# Designing a minibinder for a PemK/MazF-family toxin: what each replacement teaches

This site poses a mixed problem. A binder has to cover a greasy patch of leucine, valine and proline while also satisfying basic side chains and exposed polar groups nearby. Grease alone leaves the charges unanswered, and charge alone leaves the patch uncovered.

The target is a bacterial type II toxin-antitoxin system toxin of the PemK/MazF family, and the binder is a 64-residue minibinder.

Target sequence: MPAKPRRGEVVLVPFPFADLTATKVRPALILSSALYHRTEPDLIVAAITSHVNAHQGPTDYLLQEWQQAGLVAPSLVKVSLATLEPGLVRHRLGHLAARDLREVERKLKLALEL

Starting binder: MKKDEFDFKKVYVEDLEELIPYFSKKQIEQGIRVLKKMIKENPKNSGYARFLLELFEEALKAKQ

This is the structural model for those sequences.
């Protein structure tokens, strides 16, 4: 019935911030591959934020098709990565358009110098 | 006065749980209307809007 979320899916999760606040429920992008999901118990995710006008750094990516991704406002993918237990996924919101996912992949490579 | 002044593009959506106590009853009612419209227009991808709608509806009850 419910399969694990796949790379490119957007989910609603309690995503840990690096600040003093423990977690907030927010959208996140599944980055981990099918191989990773078969060999590890967790998911690797990137943060999604609606703070699109505050600071856009060179590794941030503004989504072109945020409605298709299941979001409620223009949104940015940040290379702010975390691991997450699949049981914490509250909702599956949508999937990035292929062009958006390719651009996120480019930003991830830039951020990690790969 | 514009009835759809509440605009999710002008708020930090992931911070709404912390911000809602500071919204007026009128702002909460406007948010509910916008969220219901989003759900109606795109029911397949409405999980986030439905989550937010529950938050706004609980906040409205607290203003009663």
């Amino acid at each position: 019935m419910p399969a694990k979320p796949r790379r490119g899916e957007v989910v609603l999760v309690p995503f840990p911030f690096a600040d003093l606040t423990a977690t907030k429920v927010r959208p996140a992008l599944i980055l981990s591959s099918a191989l990773y999901h078969r060999t590890e118990p967790d998911l690797i995710v990137a943060a999604i934020t609606s703070h699109v006008n505050a600071h856009q750094g060179p590794t941030d990516y503004l989504l072109q098709e945020w409605q298709q991704a299941g979001l409620v406002a223009p949104s940015l993918v940040k290379v702010s990565l975390a691991t997450l237990e699949p049981g914490l996924v509250r909702h599956r919101l949508g999937h990035l358009a292929a062009r958006d996912l390719r651009e996120v992949e480019r930003k991830l490579k830039l951020a990690l110098e790969l | 006065m514009k009835k759809d002044e509440f605009d999710f593009k002008k708020v930090y959506v992931e911070d709404l749980e912390e911000l809602i106590p500071y919204f007026s009853k009128k702002q909460i009612e406007q948010g509910i209307r916008v969220l219901k419209k989003m759900i109606k227009e795109n029911p397949k991808n409405s999980g986030y809007a439905r989550f937010l709608l529950e938050l706004f509806e609980e906040a409205l009850k607290a203003k009663q």

All structures and binding effects here are computed from models; none has been tested at the bench.

In the starting model, the binder's Tyr48 and Phe51 cover the greasy patch, Glu14 pairs with the target's Arg26, and Asp15 and Glu18 pair with its Lys24. This design is the first "current lead", and each variant below is compared with the lead of its moment.

## Phe8→Ala, Tyr48→His, Phe51→Tyr

Phe8, in a binder loop, grazes the target's Val72 and Ala73. On helix 3, Tyr48 packs against Leu12, Pro27, Leu71, Val72 and Leu93, while Phe51 covers Leu12 and Val25.

Against the target, this trio is predicted to make for a worse binder. The lead stays as it was.

The model no longer places the binder reliably, so there are no new contacts to read. A likely factor is the loss of greasy surface at 8 and 48, though the three replacements can't be separated.

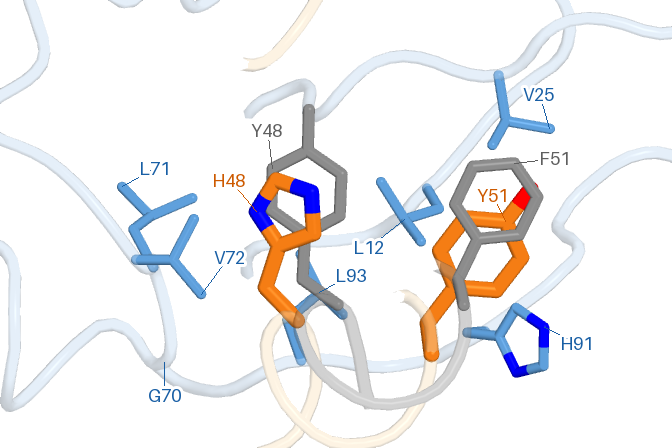
Close-up of Tyr48→His and Phe51→Tyr, old side chains gray and new ones orange, with the target's Leu12, Val25, Gly70, Leu71, Val72, His91 and Leu93 in blue. The close-ups each come from a single predicted structure, whose polar contacts are dashed; only those that persist from model to model count as bonds in the text.

## Gln30→Lys

Gln30 sits on helix 2 and has no lasting contact with the target.

The Gln30→Lys mutant is predicted to bind the target more avidly than the current lead. Lys30 is carried forward.

Lys30 doesn't touch the target either. The one gain is elsewhere, where the binder's Phe8 now packs on Val72. The contacts don't show how a change at 30 would bring that about.

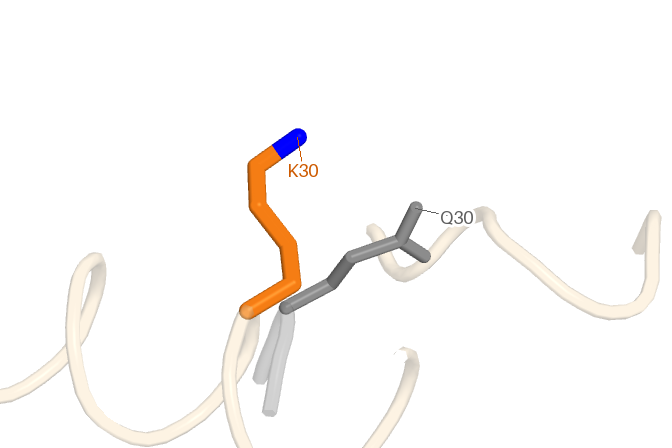
Close-up of Gln30→Lys, with no target residue close enough to be drawn.

## Glu5→Asp, Tyr12→Gly, Gly47→Lys

Glu5 is a loop residue without a steady target contact. Tyr12, also in a loop, packs on the target's His51. Gly47, on helix 3, brushes His91 and Leu93.

With these three in place, the target is predicted to be engaged worse than by the current lead, which is kept.

Asp5 still touches nothing, Gly12 only skims Ser50 and His51, and Lys47 grazes His91, Arg92 and Leu93. Phe8 also loses its packing on Val72, which may contribute, but no single replacement can be blamed.

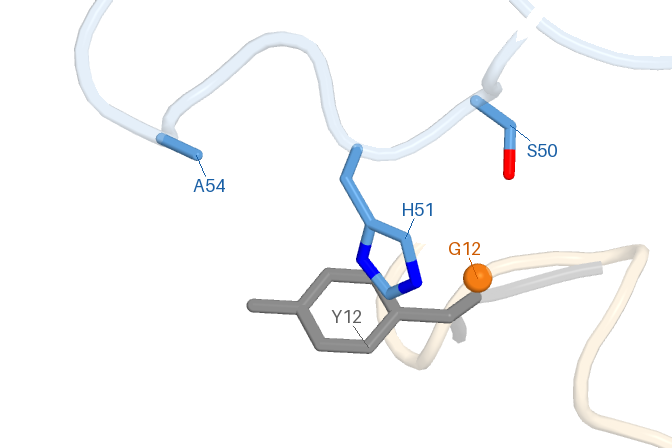
Close-up of Tyr12→Gly, with the target's Ser50, His51 and Ala54.

## Tyr48→Val

This variant changes only Tyr48, the helix 3 residue lying across the target's Leu12, Pro27, Leu71, Val72 and Leu93.

Against the target, Tyr48→Val is predicted to make for a far worse binder. Tyr48 stays.

The model finds no dependable placement for the variant. Valine is greasy but much smaller and not aromatic, so it probably can't cover the five residues that tyrosine spans.

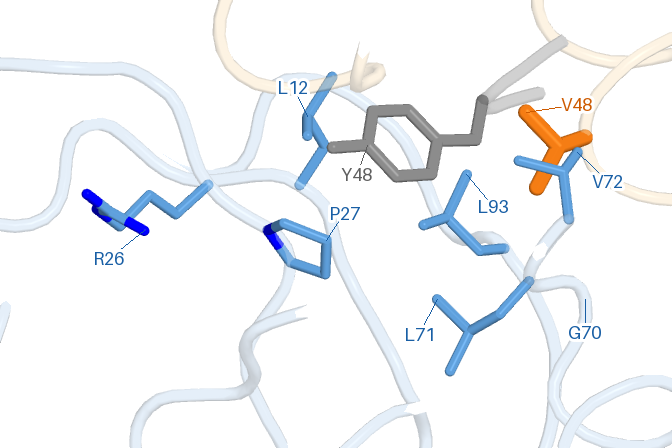
Close-up of Tyr48→Val, with the target's Leu12, Arg26, Pro27, Gly70, Leu71, Val72 and Leu93.

## Asp7→Ser

Asp7 is in a binder loop and makes no steady contact with the target.

The Asp7→Ser mutant is predicted to bind the target far less avidly than the current lead. Asp7 stays.

The predicted docking falls apart, and the contacts can't say why, since Asp7 wasn't touching the target to begin with. Its role may lie within the binder itself.

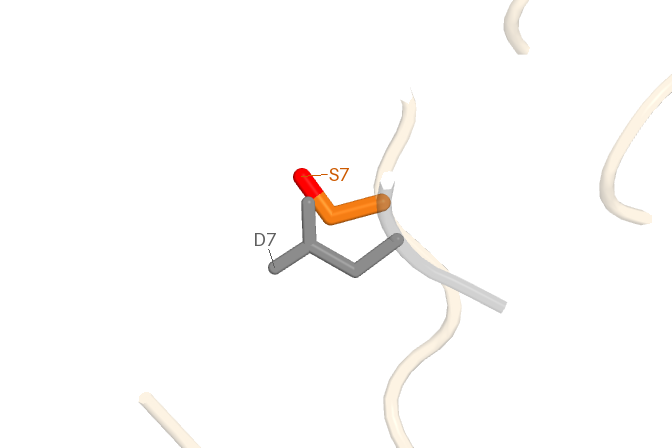
Close-up of Asp7→Ser, the variant laid onto the earlier design's pose, with no target residue close enough to be drawn.

## Glu14→Gln, Asn42→Phe, Ala49→Leu

Glu14, on helix 1, forms a salt bridge with the target's Arg26, packs on Arg26 and Thr49, and hydrogen-bonds to Thr49 and Ser50. Asn42, in a loop, skims Gln67. Ala49, on helix 3, lightly touches Val72.

With this trio in place, the target is predicted to be engaged far worse than by the current lead. None of it is kept.

No trustworthy interface remains in the model. Glutamine is close to glutamate in size but has no charge for Arg26, a plausible part of the loss. The two bulkier replacements may matter as well.

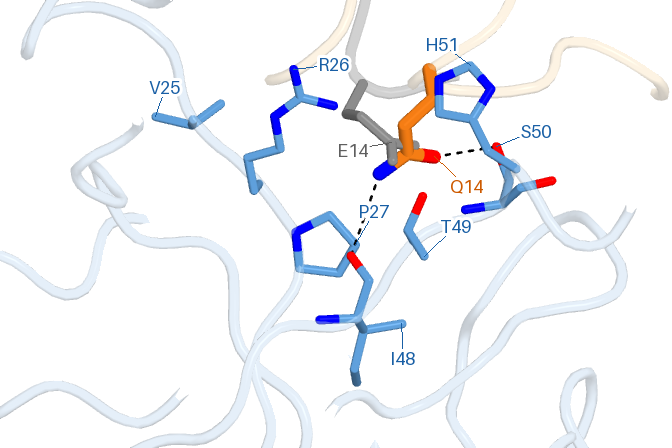
Close-up of Glu14→Gln, with the target's Val25, Arg26, Pro27, Ile48, Thr49, Ser50 and His51.

## Asp15→Gly, Asn45→Phe, Phe51→Leu

Asp15, on helix 1, has a salt bridge to the target's Lys24 and a hydrogen bond to His51. The side chain of Asn45, in a loop, hydrogen-bonds to the backbone of Gln68. Phe51 packs on Leu12 and Val25.

Against the target, this combination is predicted to make for a far worse binder. The lead is unchanged.

The variant has no convincing docked position. Glycine can't offer a charge to Lys24, and phenylalanine can't replace asparagine's side-chain hydrogen bond. Either could contribute, but the set doesn't divide the blame.

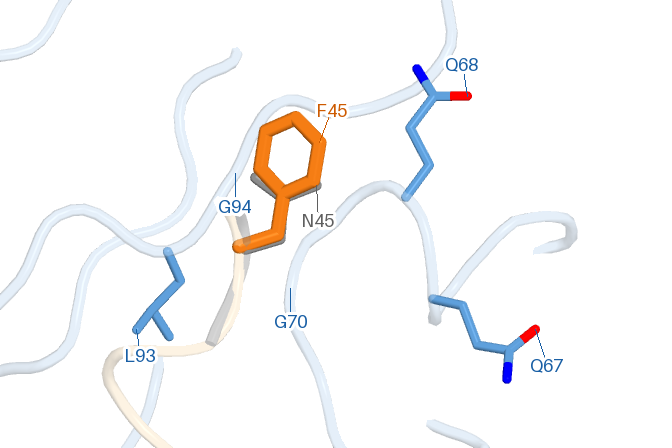
Close-up of Asn45→Phe, the variant laid onto the earlier design's pose, with the target's Gln67, Gln68, Gly70, Leu93 and Gly94.

## Tyr12→Asp, Gly47→Lys, Phe51→Tyr

Here Tyr12 packs on the target's His51, Gly47 brushes His91 and Leu93, and Phe51 covers Leu12 and Val25.

This triple mutant is predicted to bind the target less avidly than the current lead, so it is set aside.

The new contacts look respectable. Asp12 packs on His51 and hydrogen-bonds to it, Lys47 grazes His91, Arg92 and Leu93, and Tyr51 still covers Leu12 and Val25. Phe8 lets go of Val72. Tyrosine's added hydroxyl beside two greasy residues may carry a cost, but that isn't isolated here.

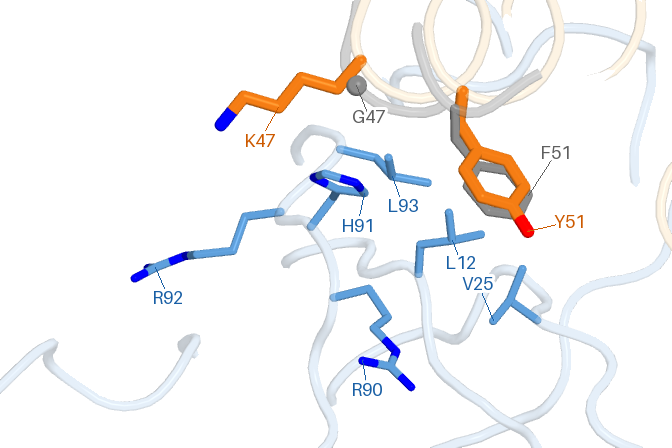
Close-up of Phe51→Tyr and Gly47→Lys, with the target's Leu12, Val25, Arg90, His91, Arg92 and Leu93.

## Tyr12→Gly, Phe23→Tyr, Gly31→Ala

Tyr12 still packs on the target's His51. Phe23, in a loop, and Gly31, on helix 2, have no steady target contact.

With these replacements in place, the target is predicted to be engaged better than by the current lead. All three are carried forward.

Gly12 merely skims Ser50 and His51, and Tyr23 and Ala31 touch nothing. Val11 gains a backbone hydrogen bond to Ser50, while Phe8 loses its packing on Val72 and Glu14 loses one of its hydrogen bonds to Ser50. Alanine generally suits a helix better than glycine, so Ala31 may steady the binder, though the gain belongs to the set.

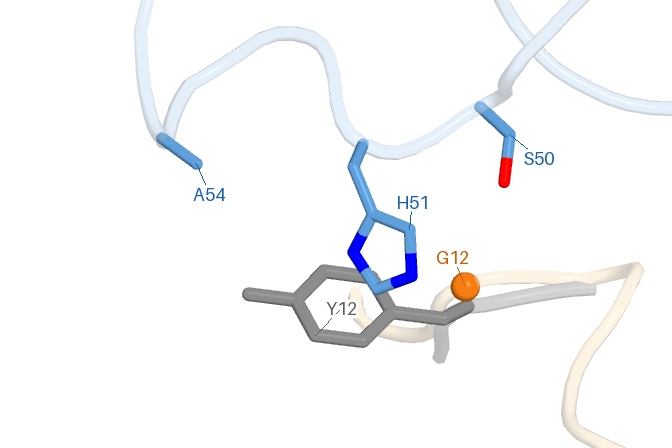
Close-up of Tyr12→Gly, with the target's Ser50, His51 and Ala54.

## Glu14→Phe, Met38→Ile, Ala49→Val

Glu14 holds its salt bridge to the target's Arg26 and its hydrogen bonds to Thr49 and the backbone of Ser50. Met38, on helix 2, packs on Val72, which Ala49 lightly touches.

Against the target, this trio is predicted to make for a far worse binder. The lead stands.

The modelled complex loses any firm arrangement. Phenylalanine brings bulk but no charge for Arg26, a likely contributor among three simultaneous changes.

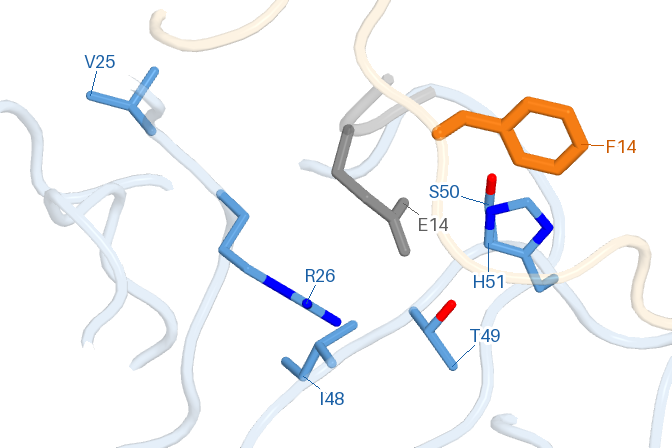
Close-up of Glu14→Phe, the variant laid onto the earlier design's pose, with the target's Val25, Arg26, Ile48, Thr49, Ser50 and His51.

## Lys9→Leu, Glu18→Asp, Gly47→Asn

Lys9, in a loop, packs on the target's Pro74. Glu18, on helix 1, forms a salt bridge with Lys24. Gly47 brushes His91 and Leu93.

This variant is predicted to bind the target less avidly than the current lead, and it is dropped.

Leu9 packs on Val72 instead of Pro74, Asp18 keeps the salt bridge, and Asn47's side chain hydrogen-bonds to the backbone of Arg92. Glu17 even gains a hydrogen bond to the backbone of Val25. The contacts don't explain the decline.

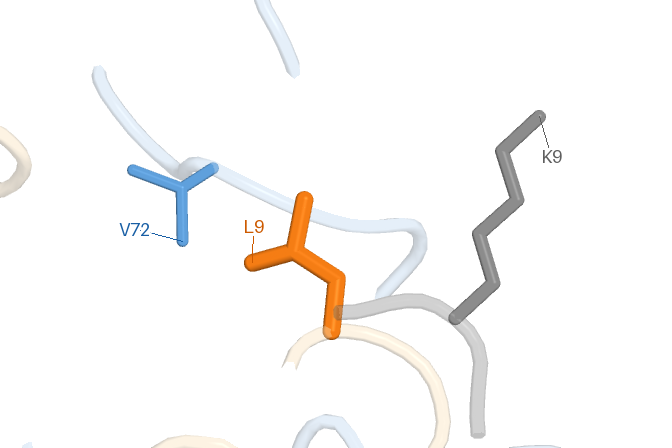
Close-up of Lys9→Leu, the old binder laid onto the new pose, with the target's Val72.

## Lys10→Glu, Gly47→Lys, Arg50→Glu

Lys10, in a loop, and Arg50, on helix 3, have no steady target contact. Gly47 has only its light touch on the target's His91 and Leu93.

With this trio in place, the target is predicted to be engaged better than by the current lead. All three are carried forward.

Glu10 and Glu50 stay clear of the target, and Lys47 grazes His91, Arg92 and Leu93. Swapping two positive charges for negative ones may suit a site rich in lysine and arginine, even without direct contact.

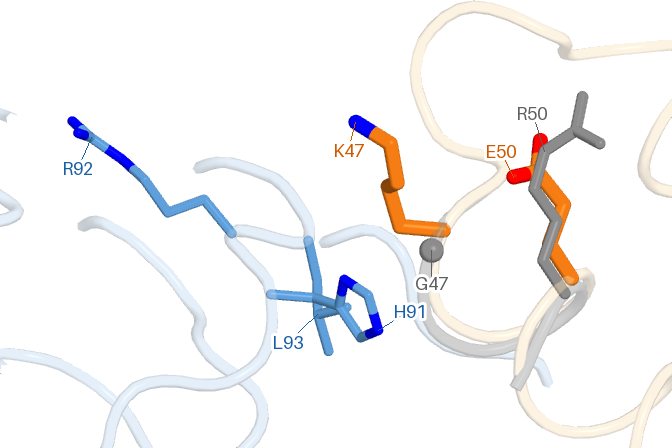
Close-up of Gly47→Lys and Arg50→Glu, with the target's His91, Arg92 and Leu93.

## Tyr48→Val, on the updated lead

The same single replacement is now made in a changed background. Tyr48 still packs on the target's Leu12, Pro27, Leu71, Val72 and Leu93.

Against the target, Tyr48→Val is again predicted to make for a far worse binder. Tyr48 remains.

Once more the model can't settle the binder on the site. The earlier inference still fits: valine is probably too small to cover this patch.

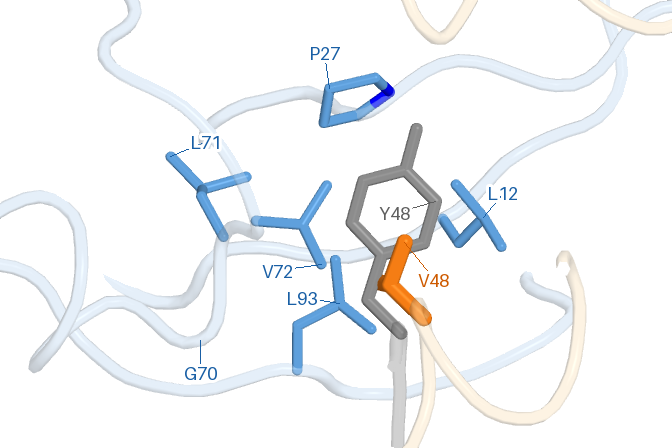
Close-up of Tyr48→Val, with the target's Leu12, Pro27, Gly70, Leu71, Val72 and Leu93.

## Gly12→Leu, Glu14→Met, Met38→Phe

Gly12 skims the target's Ser50 and His51, Glu14 pairs with Arg26, and Met38 packs on Val72.

This triple mutant is predicted to bind the target far less avidly than the current lead, which is retained.

No reliable contacts survive. Methionine is flexible but uncharged, so the unanswered Arg26 is again a reasonable suspect, alongside the added bulk at 12 and 38.

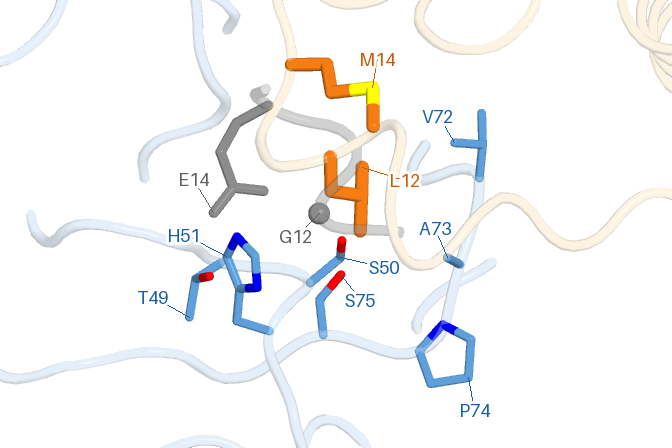
Close-up of Glu14→Met and Gly12→Leu, the variant laid onto the earlier design's pose, with the target's Thr49, Ser50, His51, Val72, Ala73, Pro74 and Ser75.

## Glu14→Val, Met38→Tyr, Asn42→Met

Glu14 and Met38 have the same partners as before, and Asn42 skims the target's Gln67.

With these replacements in place, the target is predicted to be engaged far worse than by the current lead. None is adopted.

The interface can't be placed with any certainty. Valine is small and uncharged, so it can't stand in for glutamate at Arg26, though the other two changes may share the blame.

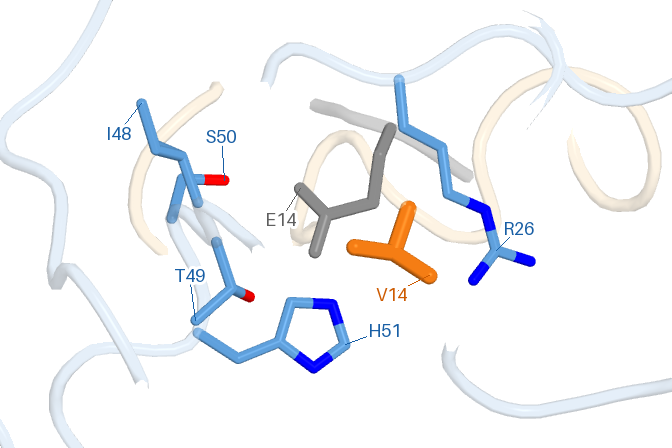
Close-up of Glu14→Val, with the target's Arg26, Ile48, Thr49, Ser50 and His51.

## Val13→Ala

Val13, on helix 1, packs on the target's Ser50 and Val72, and its backbone hydrogen-bonds to Ser50.

Against the target, Val13→Ala is predicted to make for a worse binder. Val13 stays.

Ala13 keeps the backbone hydrogen bond but loses the packing. As this is the only change, the missing greasy bulk is the likeliest reason.

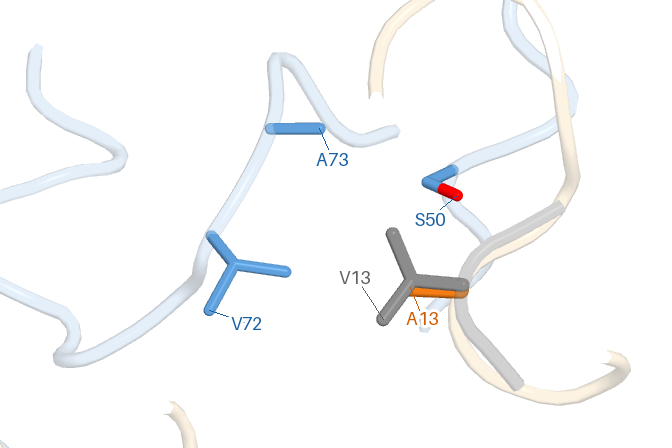
Close-up of Val13→Ala, with the target's Ser50, Val72 and Ala73.

## The best design

The overall best is the lead carrying Lys10→Glu, Tyr12→Gly, Phe23→Tyr, Gln30→Lys, Gly31→Ala, Gly47→Lys and Arg50→Glu. It is predicted to bind far better than the starting design.

Final binder: MKKDEFDFKEVGVEDLEELIPYYSKKQIEKAIRVLKKMIKENPKNSKYAEFLLELFEEALKAKQ

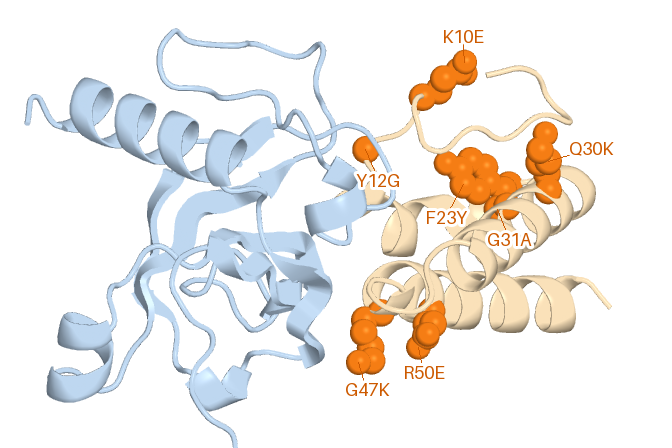
The whole final complex, target pale blue and binder pale orange, with the side chains that differ from the start as orange spheres.

## What this target wants from a binder

The predictions favor a large aromatic at 48, over the target's Leu12, Pro27, Leu71, Val72 and Leu93. This is the firmest lesson, since valine alone fails badly in two backgrounds. Position 13 wants more greasy bulk than alanine provides.

Keep glutamate at 14, facing Arg26. Glutamine, phenylalanine, methionine and valine all appear in far worse variants, though always with other changes. Acids at 15 and 18 suit Lys24; aspartate at 18 keeps the salt bridge, but its effect on binding isn't isolated. Phenylalanine at 51 is the safe choice, as tyrosine and leucine appear only in losing sets. Met38 also looks worth keeping, with the same caution.

Position 12 tolerates glycine, and 47 accepts lysine, but both also occur in losing sets, so their value may depend on their companions. Avoid disturbing Asp7 just because it doesn't touch the target. Residues away from the interface can still matter, and several of the replacements in the best design are of that kind.